# Designing a minibinder against proteasome assembly chaperone 3

The surface in question is a stretch of beta strands and neighbouring loops on proteasome assembly chaperone 3 from Geotrichum candidum. The binder has 63 residues and three helices. All structures and binding outcomes here come from computation, and none is an experimental measurement.

Target sequence: MSAIKVLKYQVPGTSEIYCHLTVPDFGALPPTTKRRGTIVLHLTNLVQGDACPMGSVVYSVPTGKPKDPVVQTYIFNQEATIEFAARVAQVLTKRLELPVIVSASVYGDALGTTAEIAGILRFVQKSLEASE

Starting binder: SYDEVERILLILHLMASSEEEEDVREFVKYFLRLQNGEPPDEERIEELTKKIMAQKRLWREYN

Substitutions are always in the binder, and target residues are marked as such. Each mutant is made from, and compared with, the best design so far, called the working design.

Problem 1. The starting binder has no reliable placement on the target, so its contacts are unknown. What do E6I in helix 1 and K56T in helix 3 do? Solution. Computed binding goes down, and the starting design stays. The mutant also lacks a reliable placement, so contacts cannot explain the loss.

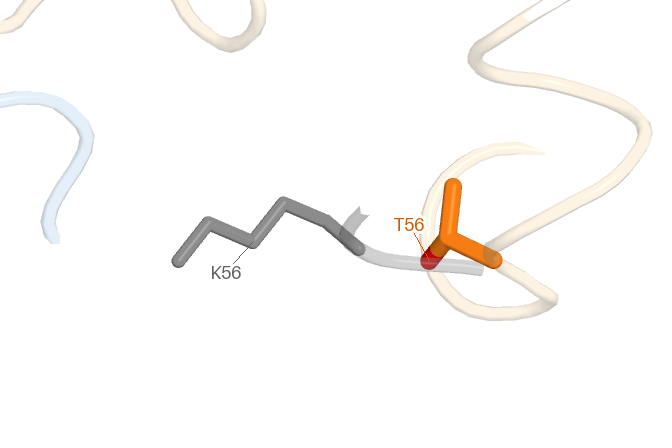
K56T, with no target residue near enough to draw; close-ups show the old side chain in gray, the new in orange and target residues in blue. The close-ups each come from a single predicted structure, whose polar contacts are dashed; the text follows the consensus of the predictions, so the two can differ.

Problem 2. Again with no known contacts, what follows from H13Q in helix 1 with R44I and Q55L in helix 3? Solution. The predicted gain is large, and this mutant becomes the working design. Q13 hydrogen-bonds to target T22 and lies against target I4 and V40. L55 nestles among target Y59, V61, V71, Q72 and T73, while I44 makes no lasting contact. A flexible amide and a hydrophobic side chain plausibly anchor separate helices, though neither is tested alone.

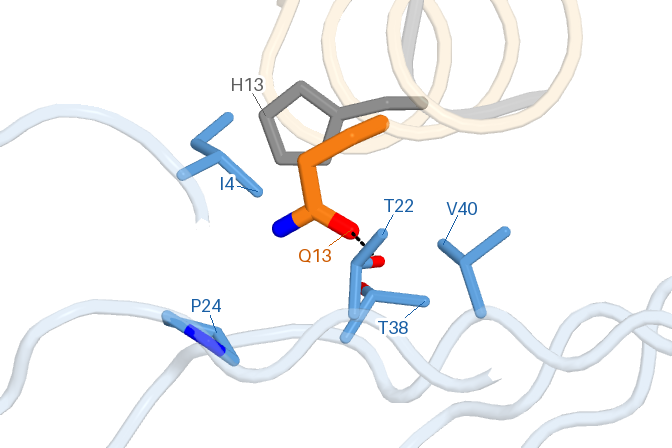
H13Q with target I4, T22, T38 and V40.

Problem 3. L12 in helix 1 touches target V40 and I101, and Q35 in helix 2 touches target M54 and F76. How do L12K and Q35L fare? Solution. The mutant is predicted to bind more weakly. L35 keeps the same partners, while K12 trades target I101 for M54 and a hydrogen bond to S103. Binder N63 gains a hydrogen bond to target K34, but binder Q13 loses its bond to target T22, and binder L9 leaves target V6 and T22. A charge on this hydrophobic patch may unsettle helix 1.

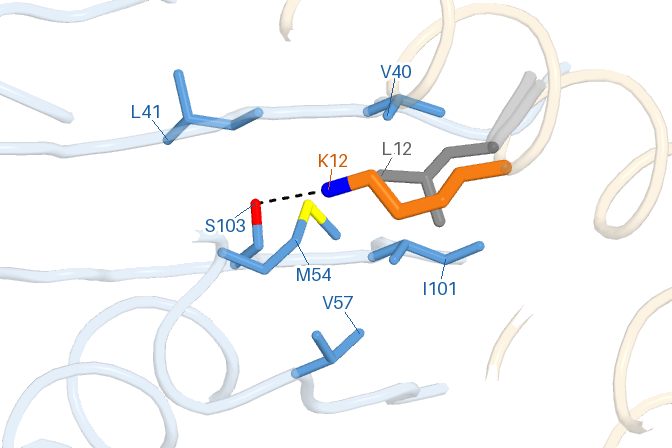
L12K with target V40, M54, I101 and S103.

Problem 4. Q13 bonds to target T22, and L55 sits by target Y59, V61 and V71. What happens with Q13F and L55Y? Solution. Computed binding falls sharply, and no dependable pose remains. Phenylalanine cannot make the hydrogen bond, and either ring may fit its site poorly.

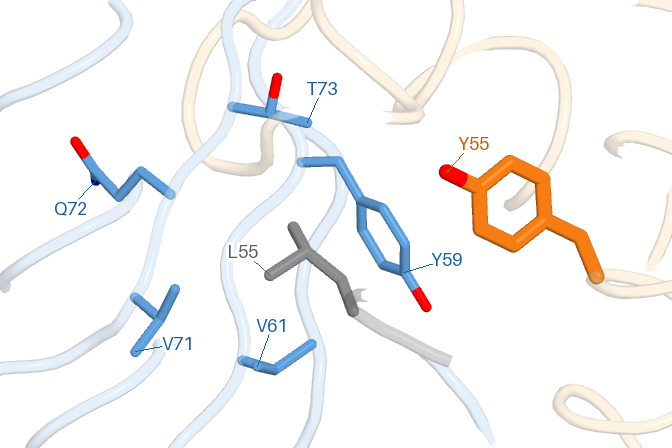
L55Y with target Y59, V61, V71, Q72 and T73.

Problem 5. L9 in helix 1 touches target V6, H20, T22, V40, L41 and H42, and W59 in helix 3 touches target P62 and P99. What do L9M and W59Y do? Solution. They bring a predicted gain, and this mutant is the new working design. M9 adds target L21 while giving up V6 and L41, and the binder's Y59 adds target V61. Binder L32 loses target F76. Flexible methionine and the smaller ring may fit more closely, but their contributions cannot be separated.

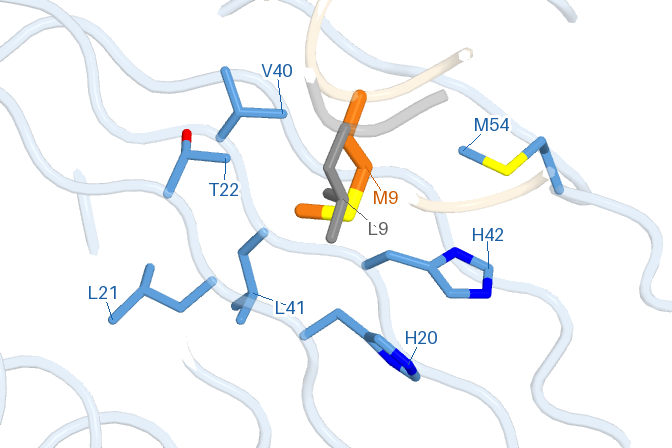
L9M with target H20, L21, T22, V40 and H42.

Problem 6. Q13 now hydrogen-bonds to both target T22 and the backbone of target T38, and L55 keeps its site around target V61. What comes of Q13V and L55A? Solution. The result is a large predicted loss, with no trustworthy placement. Valine cannot form those bonds, and alanine probably leaves the leucine site underfilled.

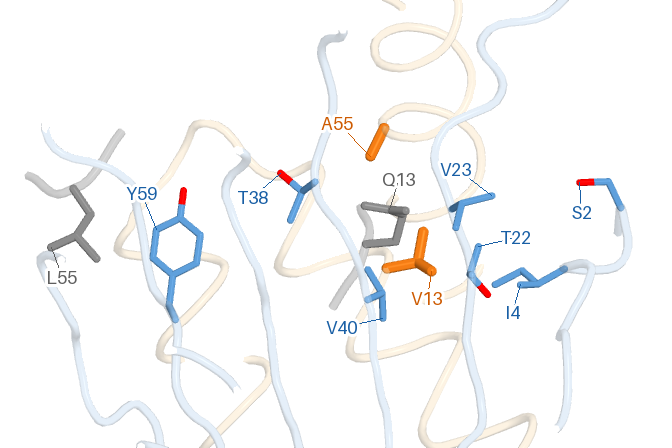
Q13V and L55A with target T22, T38, V40 and Y59.

Problem 7. Beyond Q13 and L55 at those same sites, binder Y59 rests on target V61, P62 and P99. How does a mutant with Q13D, L55P and Y59R compare? Solution. It is predicted to bind far more weakly and has no reliable pose. Aspartate lacks glutamine's reach and donor group, proline tends to break helices, and arginine brings charge to a nonpolar patch. Any could be responsible.

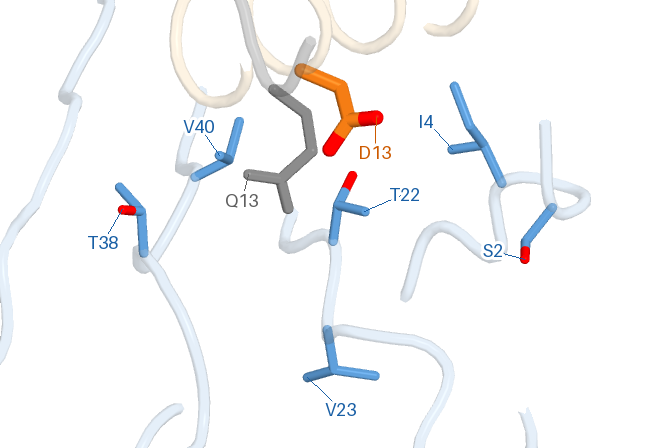
Q13D with target I4, T22, T38 and V40.

Problem 8. S1, ahead of helix 1, forms a backbone-to-backbone hydrogen bond with target D50, and F31 in helix 2 touches target I75 and F76. What do S1R and F31W do? Solution. Computed binding goes down. W31 additionally reaches target V57, but R1 rests against target D50 without the backbone bond, and binder V5 loses target H20. The extra contact may not make up for a looser start to helix 1.

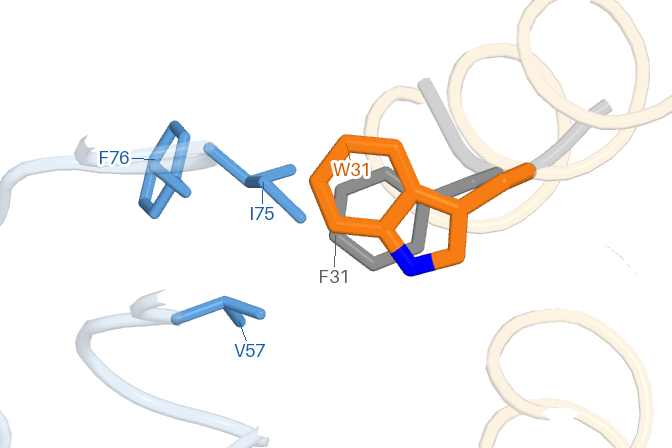
F31W with target V57, I75 and F76.

Problem 9. In helix 1, Y2 has no lasting contact, V5 touches target H20 and H42, and I8 touches target M54. What follows from Y2P, V5L and I8Q? Solution. The predicted loss is large. The binder shifts, none of the new residues holds a steady contact, and Q13 loses its bond to target T22. Changes in size at position 5 and polarity at position 8 may unseat the helix.

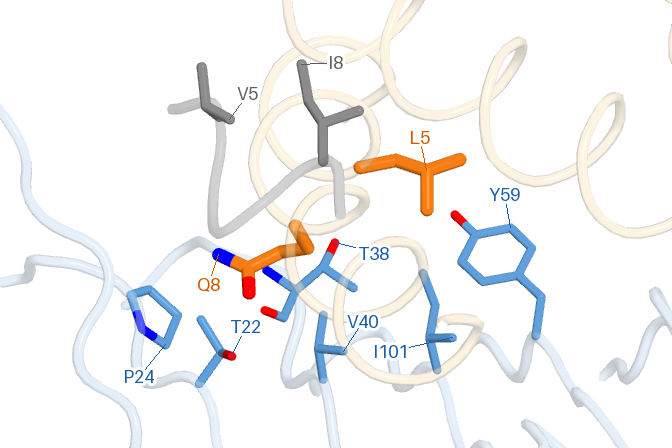
V5L and I8Q with target T22, T38, V40 and I101.

Problem 10. Y2 makes no steady contact, while binder Y59 lies on target V61, P62 and P99. What is the effect of Y2L and Y59F? Solution. Computed binding drops steeply, and the placement becomes uncertain. The contacts do not explain this, since neither lost hydroxyl has a known hydrogen bond to the target.

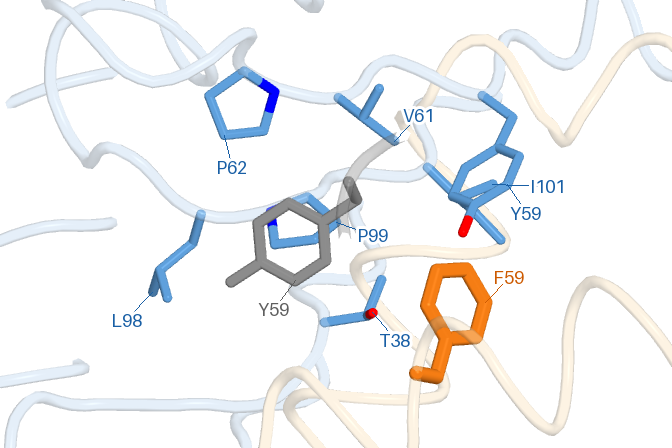
Y59F with target V61, P62, L98 and P99.

Problem 11. Q35 touches target M54 and F76, while L55 and binder Y59 flank target V61. How do Q35L, L55Q and Y59W fare? Solution. The mutant is predicted to bind much more weakly. The pose moves, Q55 and W59 hold no steady contacts, L35 keeps only target M54, and Q13 loses its bond to target T22. An earlier working design accommodated W59, so losing the leucine at 55 is the likelier cause.

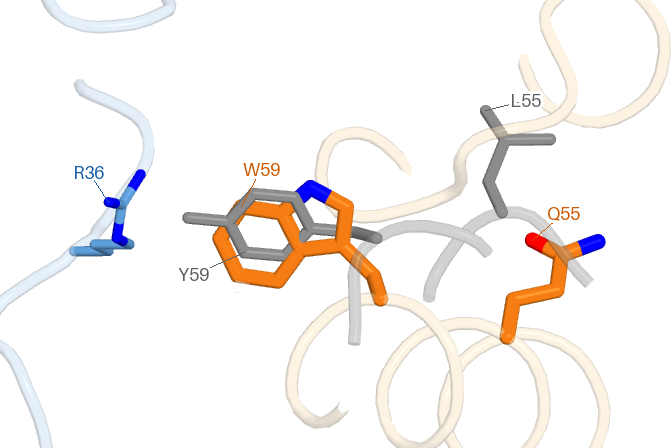
L55Q and Y59W with target R36.

Problem 12. Y2 has no steady partner, F31 touches target I75 and F76, and the terminal N63 grazes target R36, P62 and G64. What do Y2I, F31Y and N63F do? Solution. A large predicted loss follows, without a dependable pose. The added hydroxyl at 31 may suit its hydrophobic neighbours poorly, though the other substitutions could matter too.

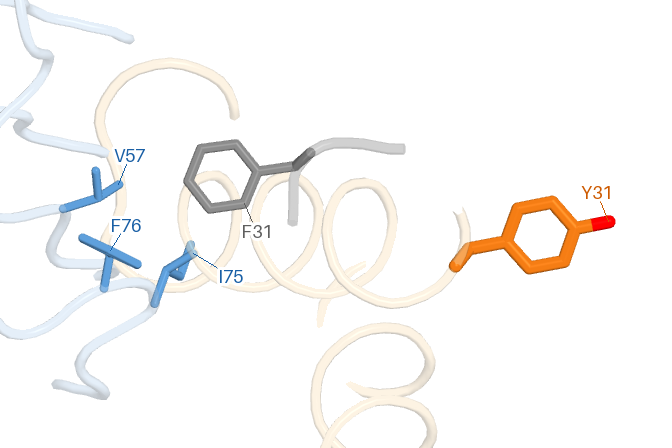
F31Y with target V57, I75 and F76.

Problem 13. S1 bonds to target D50, V5 touches target H20 and H42, and F31 touches target I75 and F76. What happens with S1V, V5W and F31W? Solution. Computed binding goes far down, and no pose is reliable. W31 stayed on the target in mutant 8, so crowding by tryptophan at position 5 is a stronger suspect.

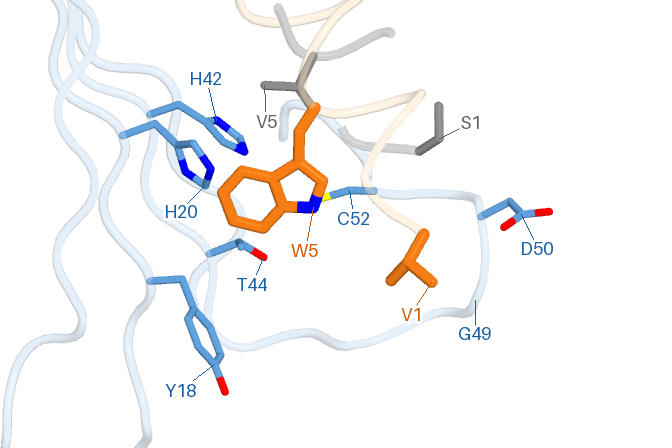
V5W and S1V with target H20, H42 and D50.

Problem 14. L12 lies on target V40 and I101, and L55 by target Y59, V61 and V71. How do L12E and L55K compare? Solution. They give a large predicted loss and no trustworthy placement. Both put charges on hydrophobic patches, where shedding water is probably costly.

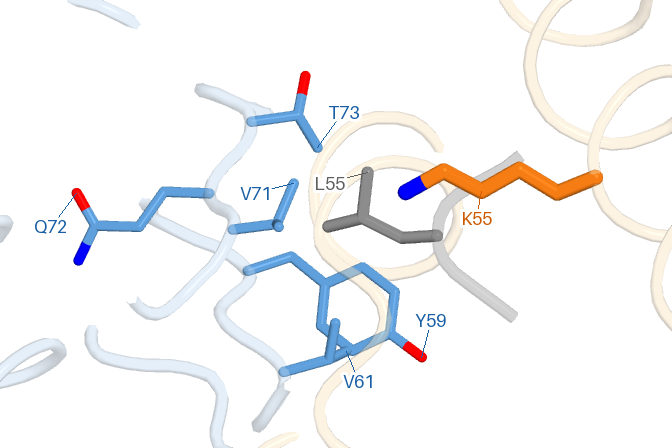
L55K with target Y59, V61, V71 and T73.

Problem 15. E6 touches target I4, Q13 bonds to target T22 and T38, and binder Y59 touches target V61, P62 and P99. What comes of E6Q, Q13L and Y59F? Solution. Predicted binding is far weaker, with the pose unresolved. Leucine cannot replace glutamine's hydrogen bonds, but Y59F also appeared in mutant 10 and may share the blame.

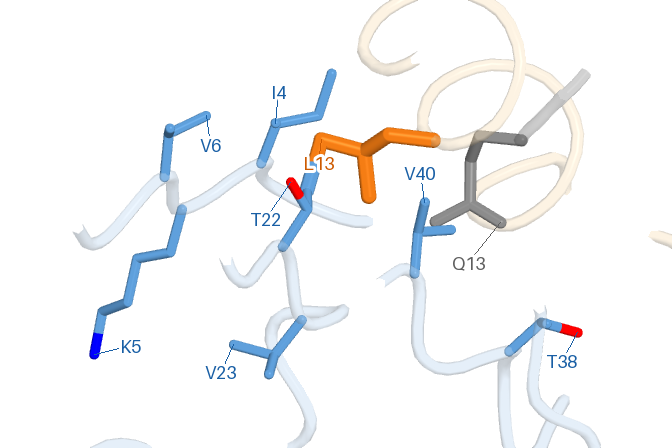
Q13L with target I4, T22, T38 and V40.

Problem 16. Y2 has no lasting contact, V5 meets target H20 and H42, and L12 meets target V40 and I101. What do Y2F, V5T and L12Q do? Solution. Computed binding falls a long way, leaving no reliable placement. Two polar replacements probably weaken the hydrophobic face of helix 1.

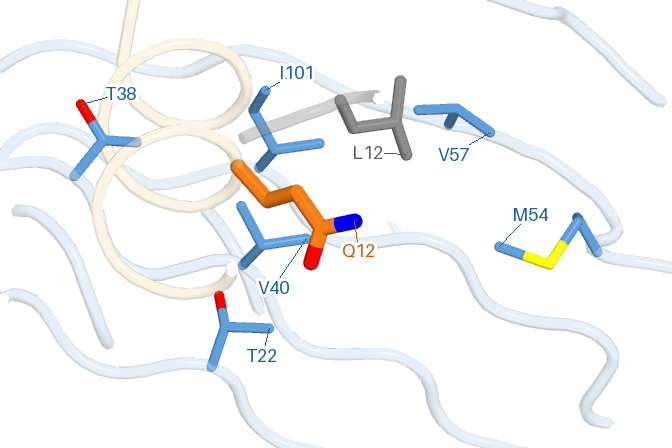
L12Q with target V40, M54, V57 and I101.

Problem 17. L12 touches target V40 and I101, and L55 touches target Y59, V61 and V71 to T73. What follows from L12I and L55F? Solution. There is a large predicted loss, and the binder shifts. I12 keeps both partners, but F55 has no steady contact, binder I52 leaves target Y59, and binder L58 leaves target V71. This suggests that the ring displaces helix 3.

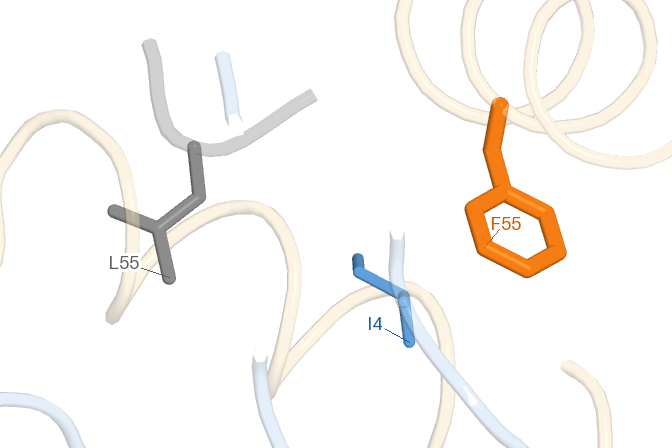
L55F with target I4.

Problem 18. In helix 1, L10 touches target I4 and M15 brushes target I75, while L55 occupies its usual site in helix 3. How do L10M, M15W and L55Y fare? Solution. The mutant is predicted to bind far more weakly, with no dependable pose. An aromatic at 55 again accompanies a loss, though tryptophan at 15 could also crowd the interface.

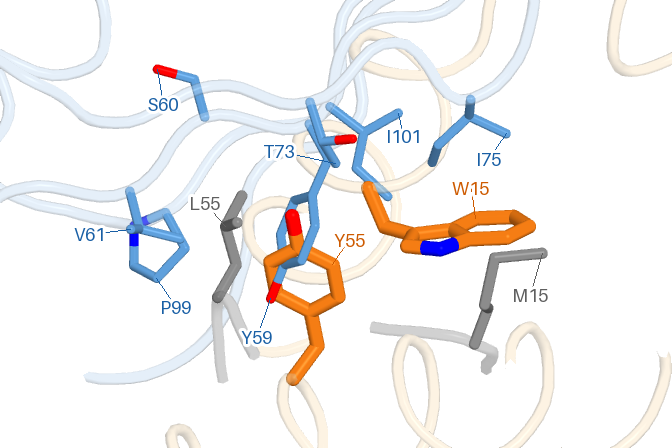
L55Y and M15W with target Y59, V61, T73 and I75.

Problem 19. M9 touches target H20, L21, T22, V40 and H42, and F31 touches target I75 and F76. What do M9K and F31Y do? Solution. Computed binding drops sharply, and the placement is uncertain. Lysine resembles methionine in shape but would probably bury a charge, and the hydroxyl at 31 may add to the cost.

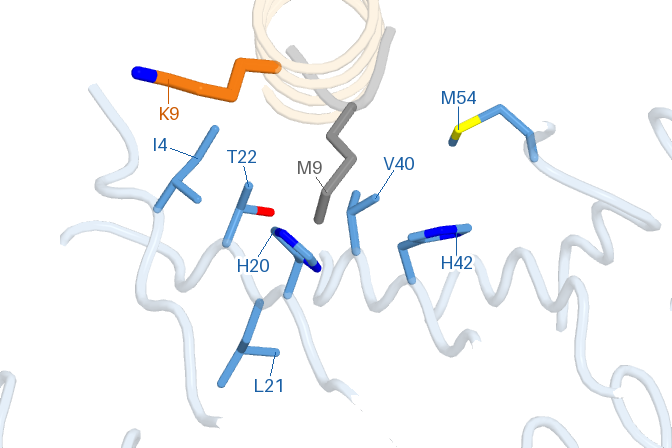
M9K with target H20, L21, T22, V40 and H42.

The best design is mutant 5, carrying L9M, H13Q, R44I, Q55L and W59Y. It is predicted to bind far more tightly than the start, with a confidently modelled interface.

Final binder: SYDEVERIMLILQLMASSEEEEDVREFVKYFLRLQNGEPPDEEIIEELTKKIMALKRLYREYN

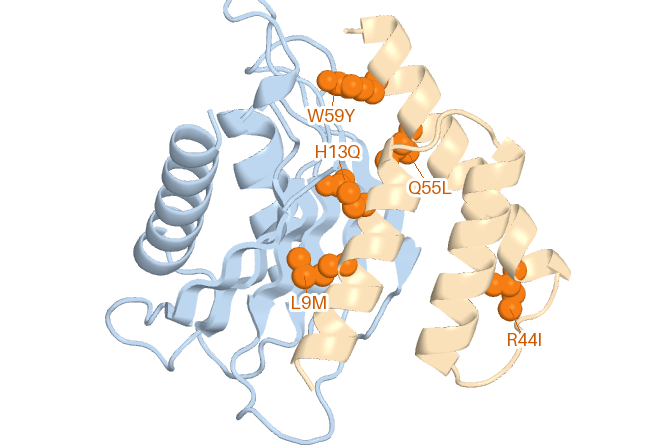
The final complex, with the target pale blue, the binder pale orange and side chains that differ from the start as orange spheres.

The predictions favor a largely hydrophobic binding face with a polar anchor. Helix 1 supplies compact V5 by target H20 and H42, I8 on target M54, flexible M9 across the strands, and aliphatic L12 on target V40 and I101. Glutamine at 13 provides hydrogen bonds to target T22 and the T38 backbone. In helix 2, F31 covers target I75 and F76. Helix 3 does best with leucine at 55, among target Y59, V61 and V71, and tyrosine at 59, against target P62 and P99.

The predictions disfavor charge at binder positions 9, 12 and 55, side chains at 13 that cannot donate glutamine's hydrogen bonds, and aromatic, tiny or polar residues at 55. Because every mutant combines substitutions, these preferences are inferences, best supported where they recur, at positions 13 and 55.